Side chains at the interface of a minibinder and an A/B barrel protein

The surface covered by this binder is mostly β-sheet, with hydrophobic and charged side chains interspersed and with helices and loops around it. It belongs to a stress-response A/B barrel domain-containing protein from Mortierellaceae.

Target sequence: MAILHTVLFKIKEDSSDEKAKEMMTTIAAFQNQLPELIQSMHSGVDKSAQTQGFSYSFTMIFKNKQDLDTYIASEAHTQFAQKIGYPLIKDAIVVDYEIPGSKF

Starting minibinder, 83 residues: MTVLEKFVDALDAYERGEMSPDEFAAFLRENGIKMLFEPEGDKYLGTVEYSPEEVAELFKRDPEYARRAIAALLEVNRALLAQ

Folding the sequences together gives this model.
């Protein structure tokens, strides 16, 4: 049973799309740094009115909740959050879910 | 139809106003889908599981949050289905 960890966020008004792309590249690199935790990842960009200005998104797939929690506590994630995430991100929403028998 | 495809259909119906919070909860229960959300007032403990009934109560209590959550799930799961 897989956990899909879903995050949408928007960046601060005084930030650039270039910095946001660098951030998304850093997040994508986690797959190579933590291959035992992150089964797969998908990312996107959406500026529709339905997202109320959320421009960036990703989903990471974990085998279980424990692996997700390990990722959240990992040095890669905490360094990213402190050095890149907090200075750039204005707002975020996190929604996770489990679907029985899911395969990706 | 896979459970993921059914989930996207349900998210889409909810976004269009064709599914109530109670109907969404019934869908989650029928399909064994577990939802995890950030607890209210908790800034950094991650997400916790909500029962289908708790999801319906959350969505009724905070329709703006529900709209944001549904939109997020819809965007991401469309990409997963397109693989």
């Amino acid at each position: 049973m897989a956990i899909l960890h879903t995050v949408l966020f928007k960046i601060k008004e005084d930030s650039s799309d270039e910095k946001a792309k660098e951030m998304m590249t850093t997040i994508a690199a986690f797959q190579n740094q933590l291959p035992e935790l992150i089964q797969s990842m998908h990312s996107g960009v959406d500026k529709s009115a339905q997202t109320q200005g959320f421009s960036y998104s990703f989903t990471m797939i974990f085998k279980n909740k424990q692996d997700l929690d390990t990722y959240i506590a990992s040095e890669a994630h905490t360094q990213f959050a402190q050095k890149i995430g907090y200075p750039l991100i204005k707002d975020a929403i996190v929604v996770d879910y489990e679907i029985p028998g899911s395969k990706f | 139809m896979t459970v993921l495809e059914k989930f996207v259909d349900a998210l889409d119906a909810y976004e269009r106003g064709e599914m109530s919070p109670d109907e969404f909860a019934a869908f989650l229960r029928e399909n064994g889908i577990k939802m995890l959300f950030e607890p209210e007032g908790d800034k950094y403990l991650g997400t916790v599981e909500y029962s289908p009934e708790e999801v319906a109560e959350l969505f009724k209590r905070d329709p703006e949050y529900a709209r944001r959550a549904i939109a997020a799930l819809l965007e991401v799961n469309r990409a997963l289905l397109a693989q």

All structures and binding outcomes here are computed, and none has been checked by experiment. Each variant is built on, and compared with, the best design so far, called the template.

1. E38M and E75R replace two binder glutamates. Glu38 touches target Val94, while Glu75 hydrogen-bonds to target Ser57 and lies near the like-charged Asp46. Predicted affinity is about the same, so the template stays. Met38 still touches Val94, and Arg75 reaches target Leu8, Thr51 and the backbone of Phe54 and Ser55. Contacts lost elsewhere, with target Ile93 and Tyr97, may offset the relief from charge repulsion.

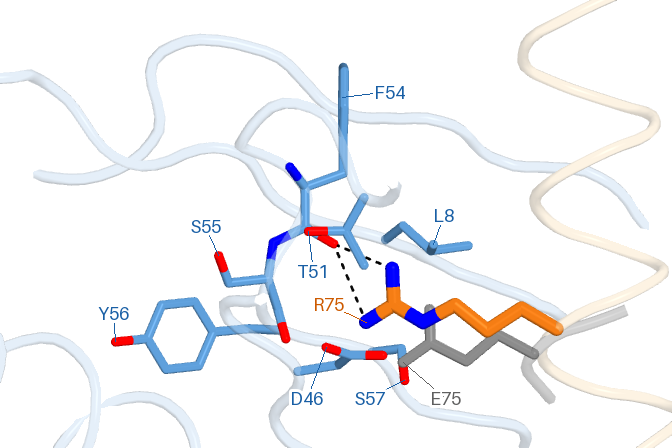
E75R, with the old side chain in gray, the new in orange, and target residues including Leu8, Asp46 and Phe54 in blue. Dashes in these pictures mark polar contacts in a single prediction; the discussion ignores those that don't recur across predictions.

2. L36R and Y65L alter the binder's first strand and fourth helix. Leu36 lies against target Lys65, Asp96 and Tyr97, and binder Tyr65 against target Ile93. Predicted binding is weaker. The pose shifts, Arg36 retains only Asp96, including their backbone hydrogen bond, and Leu65 finds no lasting partner. Poorer packing at either position could be responsible.

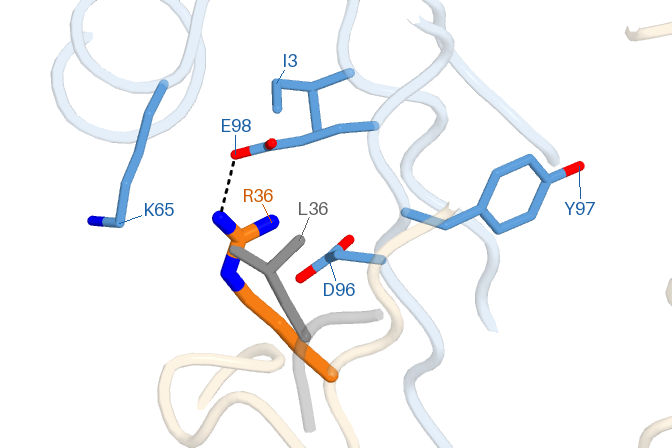
L36R beside target Lys65, Asp96 and Tyr97.

3. V3K and E15D fall in the first helix, where Val3 rests on target Ile99 and Glu15 grazes target Gln50. The pair is expected to reduce affinity sharply. No reliable complex is modelled. A charge placed against Ile99 is a plausible cause, though the effect of E15D is not separated.

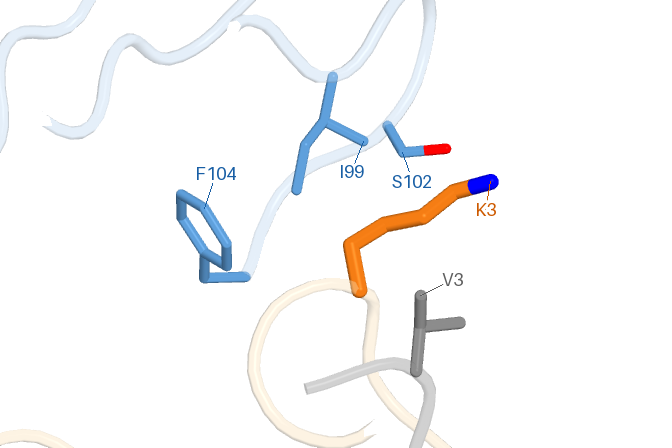
V3K near target Ile99, Ser102 and Phe104.

4. K34G and E64G remove two side chains. Lys34, in the first strand, forms a salt bridge and a backbone hydrogen bond with target Glu98, while Glu64 only brushes target Gln52. Predicted affinity is far lower, and the binder cannot be placed with confidence. Glycine's flexibility may destabilize both the strand and the fourth helix, and the salt bridge is no longer possible.

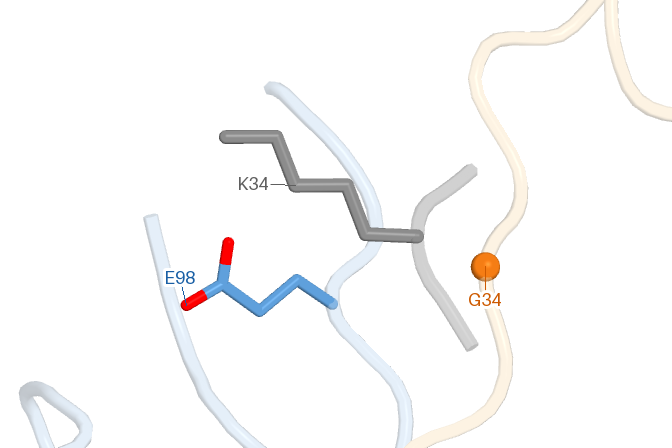
K34G and target Glu98, with the variant laid onto the template's pose.

5. K43P and Y44F change neighboring loop residues, neither in steady contact with the target. Predicted binding is much stronger, and this variant becomes the template. Pro43 meets target Ala92, and Phe44 settles among target His77, Phe80, Ala81, Gly85, Tyr86 and Ile89. Binder Asp42 also gains a hydrogen bond to Tyr86. Proline may shape the loop so that the phenyl ring can fill this largely nonpolar pocket.

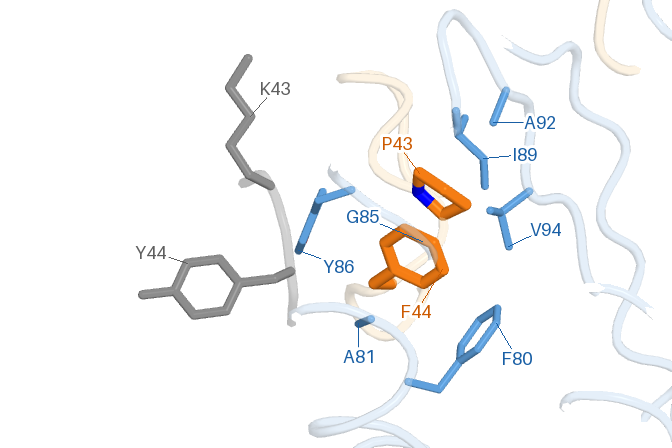
Y44F and K43P near target Phe80, Tyr86 and Ala92, with the old binder laid onto the new pose.

6. F44Y adds a hydroxyl to the ring lying between target Phe80, Tyr86 and their neighbors. This substitution is predicted to diminish binding. Tyr44 stays in the pocket and hydrogen-bonds to the backbone of target Gly85, which perhaps does not repay the cost of taking the hydroxyl out of water. Tyrosine made no steady contact alongside binder Lys43, so position 43 probably influences its placement.

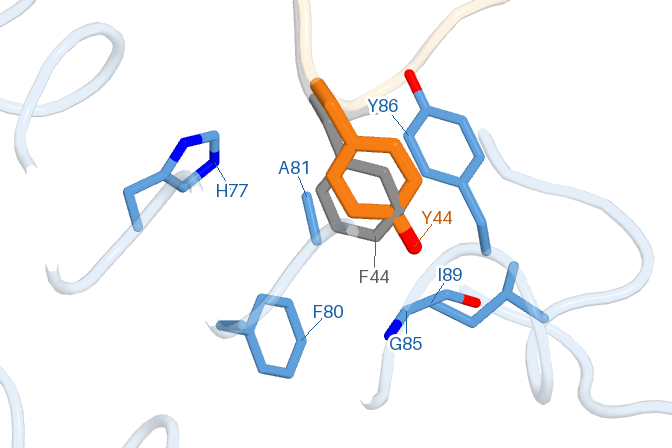
F44Y among target His77, Phe80, Gly85 and Tyr86.

7. L36V shortens the leucine paired with target Asp96, and F44K replaces the ring against target Phe80 and Tyr86 with a charged chain. Predicted affinity is lower. The binder takes a different pose, with Val36 bonded to the backbone of target Ala92 and Lys44 disengaged. Lysine probably suits the nonpolar pocket poorly, although valine may contribute to the rearrangement.

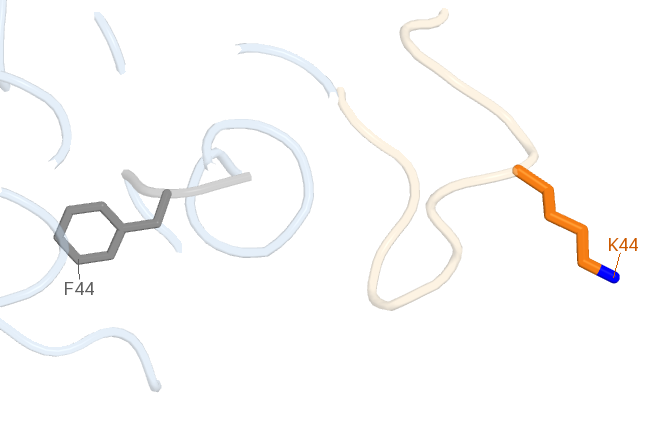
F44K, with the old binder laid onto the new pose and no target residue close enough to draw.

8. I33H and L45T make two loop positions more polar. Ile33 leans on target Ile99, and Leu45 just reaches target Ile72. The result is much weaker predicted binding. His33 merely skims target Glu98, and Thr45 skims target Ile72 and Tyr86. Binder Val3 and Phe7 also lose Ile99, suggesting that the hydrophobic cluster around it comes apart.

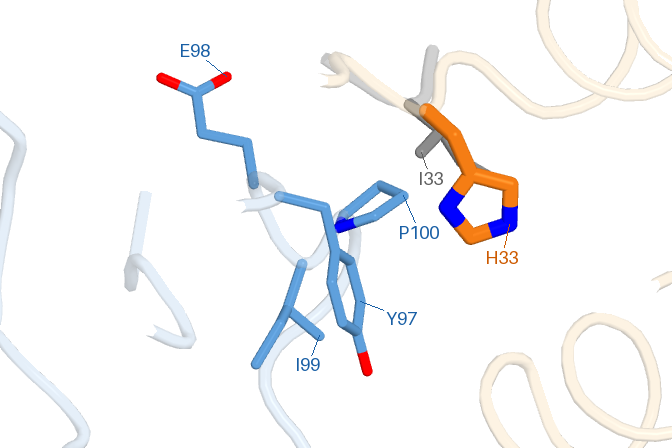
I33H beside target Tyr97, Glu98 and Ile99.

9. P43Y and T47K introduce larger side chains. Pro43 touches target Ala92, while Thr47, in the second strand, contacts target Val94 and hydrogen-bonds to Asp96 and Lys65. Together they are predicted to diminish binding greatly, and no dependable pose emerges. Lysine may not fit where the compact threonine does, or tyrosine may disturb the loop.

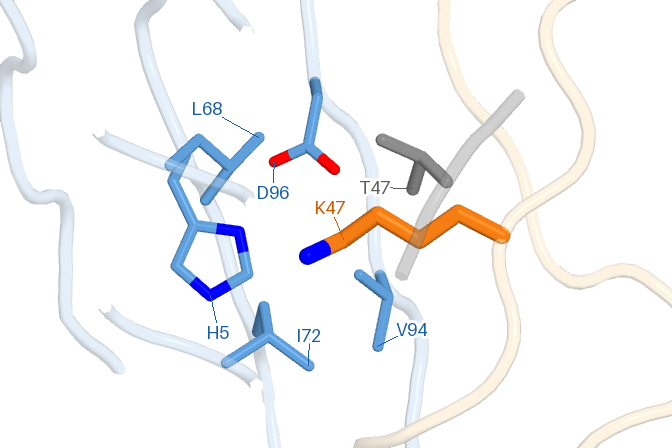
T47K near target His5, Val94 and Asp96.

10. P43I exchanges the proline on target Ala92 for a branched hydrophobic residue. Predicted binding is essentially unchanged, and proline is kept. Ile43 touches target Ala92, Ile93 and Val94. The wider contact brings no evident gain, but it appears that proline's ring is not essential here.

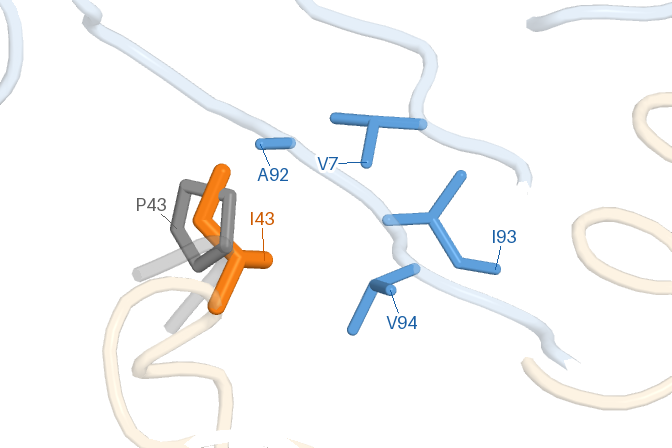
P43I against target Ala92, Ile93 and Val94.

11. V3A trims the valine resting on target Ile99. Expected affinity hardly moves, and the template keeps valine. Ala3 makes only glancing contact with Ile99, so binder Phe7 and Ile33 may cover that residue well enough.

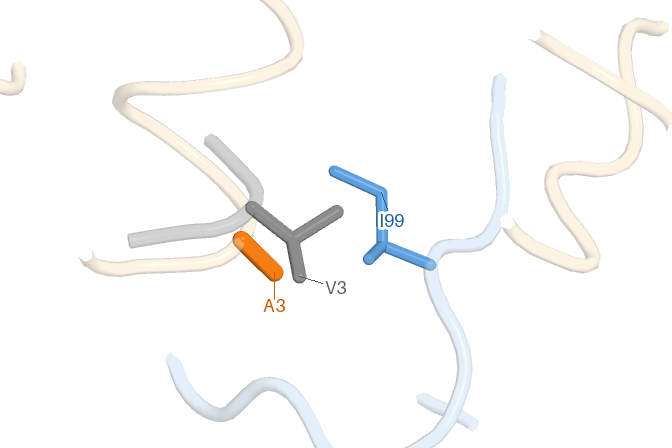
V3A next to target Ile99.

12. K34R swaps the lysine paired with target Glu98 for another positive residue. Predicted affinity is similar, so lysine stays. Arg34 preserves both the salt bridge and the backbone hydrogen bond, which probably explains why either serves.

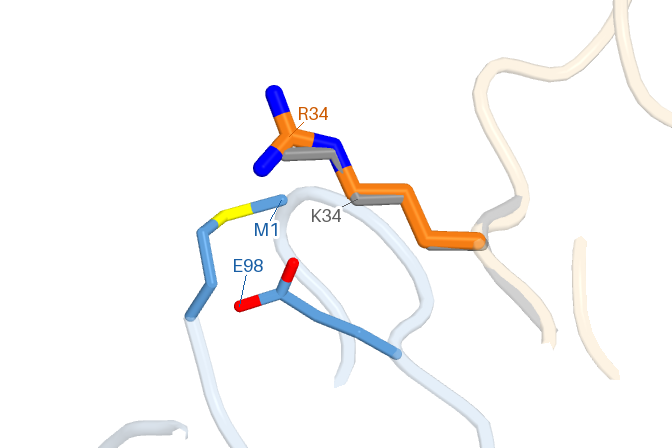
K34R with target Met1 and Glu98.

13. L4M changes a leucine touching target Ile99, and F44W enlarges the ring in the pocket by target Phe80. Predicted binding is far weaker. Met4 still touches Ile99, and Trp44 keeps the pocket contacts and adds target Phe9, while binder Arg68 loses a hydrogen bond to target Ala92. These contacts do not explain so large a drop. Crowding by tryptophan is possible, but methionine cannot be excluded.

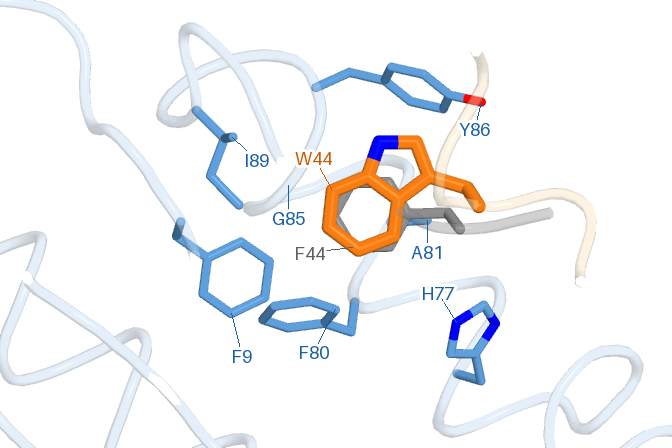
F44W among target Phe9, Phe80, Tyr86 and Ile89.

14. F7L and R68K affect two helices. Phe7 contacts target Tyr97 and Ile99, and Arg68 forms a salt bridge with target Asp91 and a hydrogen bond to the Ala92 backbone. Predicted affinity holds about level, and neither substitution is kept. Leu7 retains Tyr97, while Lys68 keeps the salt bridge and touches target Ile93. Conserving hydrophobicity and charge seems sufficient.

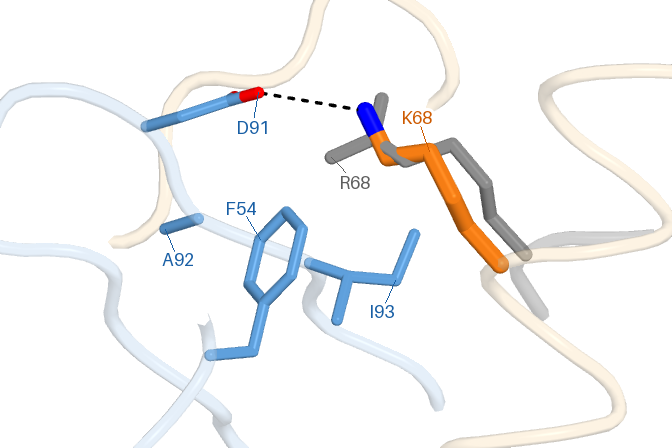
R68K near target Asp91, Ala92 and Ile93.

15. L73W and V76L add bulk where the fourth helix faces the target's sheet. Leu73 lies on target Val95 and Tyr97, and Val76 on target Thr6 and Thr59. This variant is expected to reduce affinity greatly. Trp73 loses Tyr97, and Leu76 trades Thr59 for target Leu8. One or both side chains may be too large for the helix to seat properly.

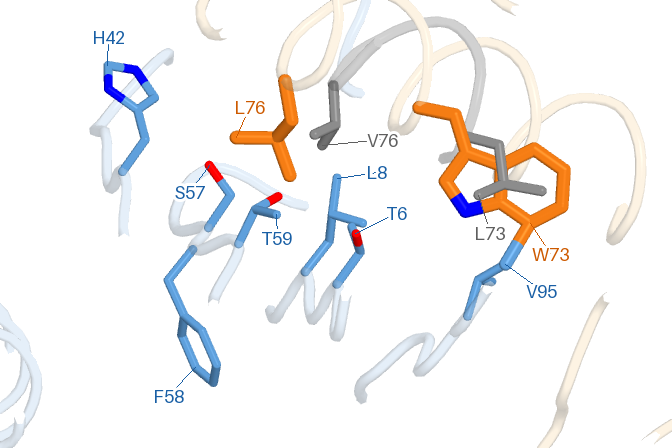
V76L and L73W over target Thr6, Leu8, Thr59 and Val95.

16. L36Y puts an aromatic ring in place of the leucine against target Lys65, Asp96 and Tyr97. It is predicted to boost binding and joins the template. Tyr36 gives up Tyr97 but keeps Lys65 and the backbone bond to Asp96, reaches target Ile3 and hydrogen-bonds to target Glu98. A broad ring with a polar tip appears to suit this mixed nonpolar and charged patch.

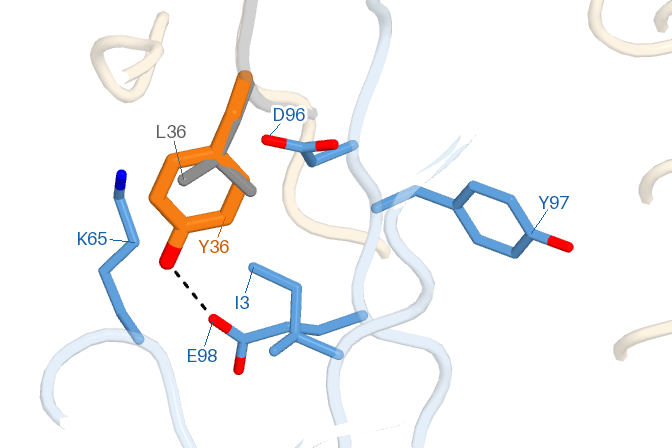
L36Y among target Ile3, Lys65, Asp96 and Glu98.

17. G46V and E75R replace a loop glycine that scarcely reaches target Ile72 and the helix glutamate near target Asp46. Predicted affinity is higher, and both are carried forward. Val46 fits against target Asp69 and Ile72. Arg75 removes the like-charge pairing, contacts target Leu8 and Thr51, and hydrogen-bonds to the Phe54 backbone. E75R gave no net gain alongside E38M, which hints at a role for valine, but neither substitution is tested alone.

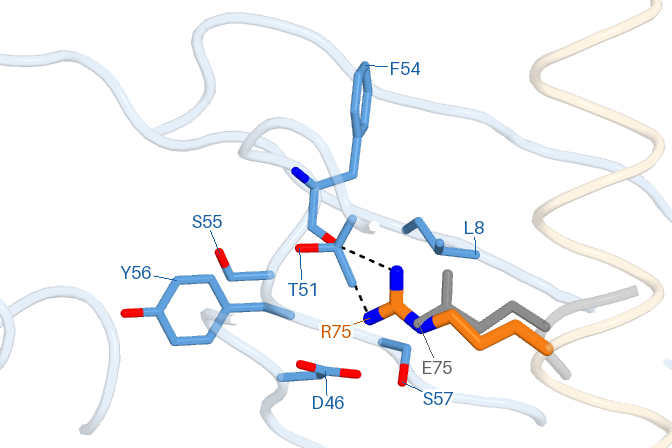
E75R near target Leu8, Asp46, Thr51 and Phe54.

The best design overall is variant 17, which carries L36Y, K43P, Y44F, G46V and E75R. Its interface is modelled with confidence, and its predicted binding is much stronger than that of the start.

Final sequence: MTVLEKFVDALDAYERGEMSPDEFAAFLRENGIKMYFEPEGDPFLVTVEYSPEEVAELFKRDPEYARRAIAALLRVNRALLAQ

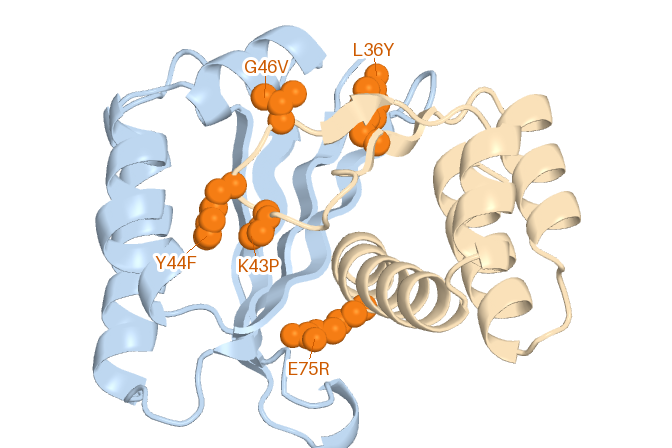
The final complex, with the target in pale blue, the binder in pale orange and side chains that differ from the start as orange spheres.

Against this target, the predictions favor a binder strand whose backbone pairs with target Asp96 and Glu98, with lysine or arginine at binder position 34 and tyrosine at 36. In the following loop they favor phenylalanine at 44 for the pocket by target Phe80 and Tyr86, supported by proline or isoleucine at 43. Tyrosine at 44 does less well, as do the variants containing lysine or tryptophan there.

Around this core, the favored design has hydrophobic side chains at binder positions 7 and 33 facing target Tyr97 and Ile99, threonine at 47 for target Asp96, and a positive charge at 68 for target Asp91. Modest aliphatic residues at 73 and 76 cover the sheet, and Val46 and Arg75 are favored as a pair. With the caution that these substitutions were tested in pairs, the predictions argue against polar or charged residues around target Ile99, glycine or arginine at binder positions 34 and 36 respectively, and extra bulk at 47, 73 and 76.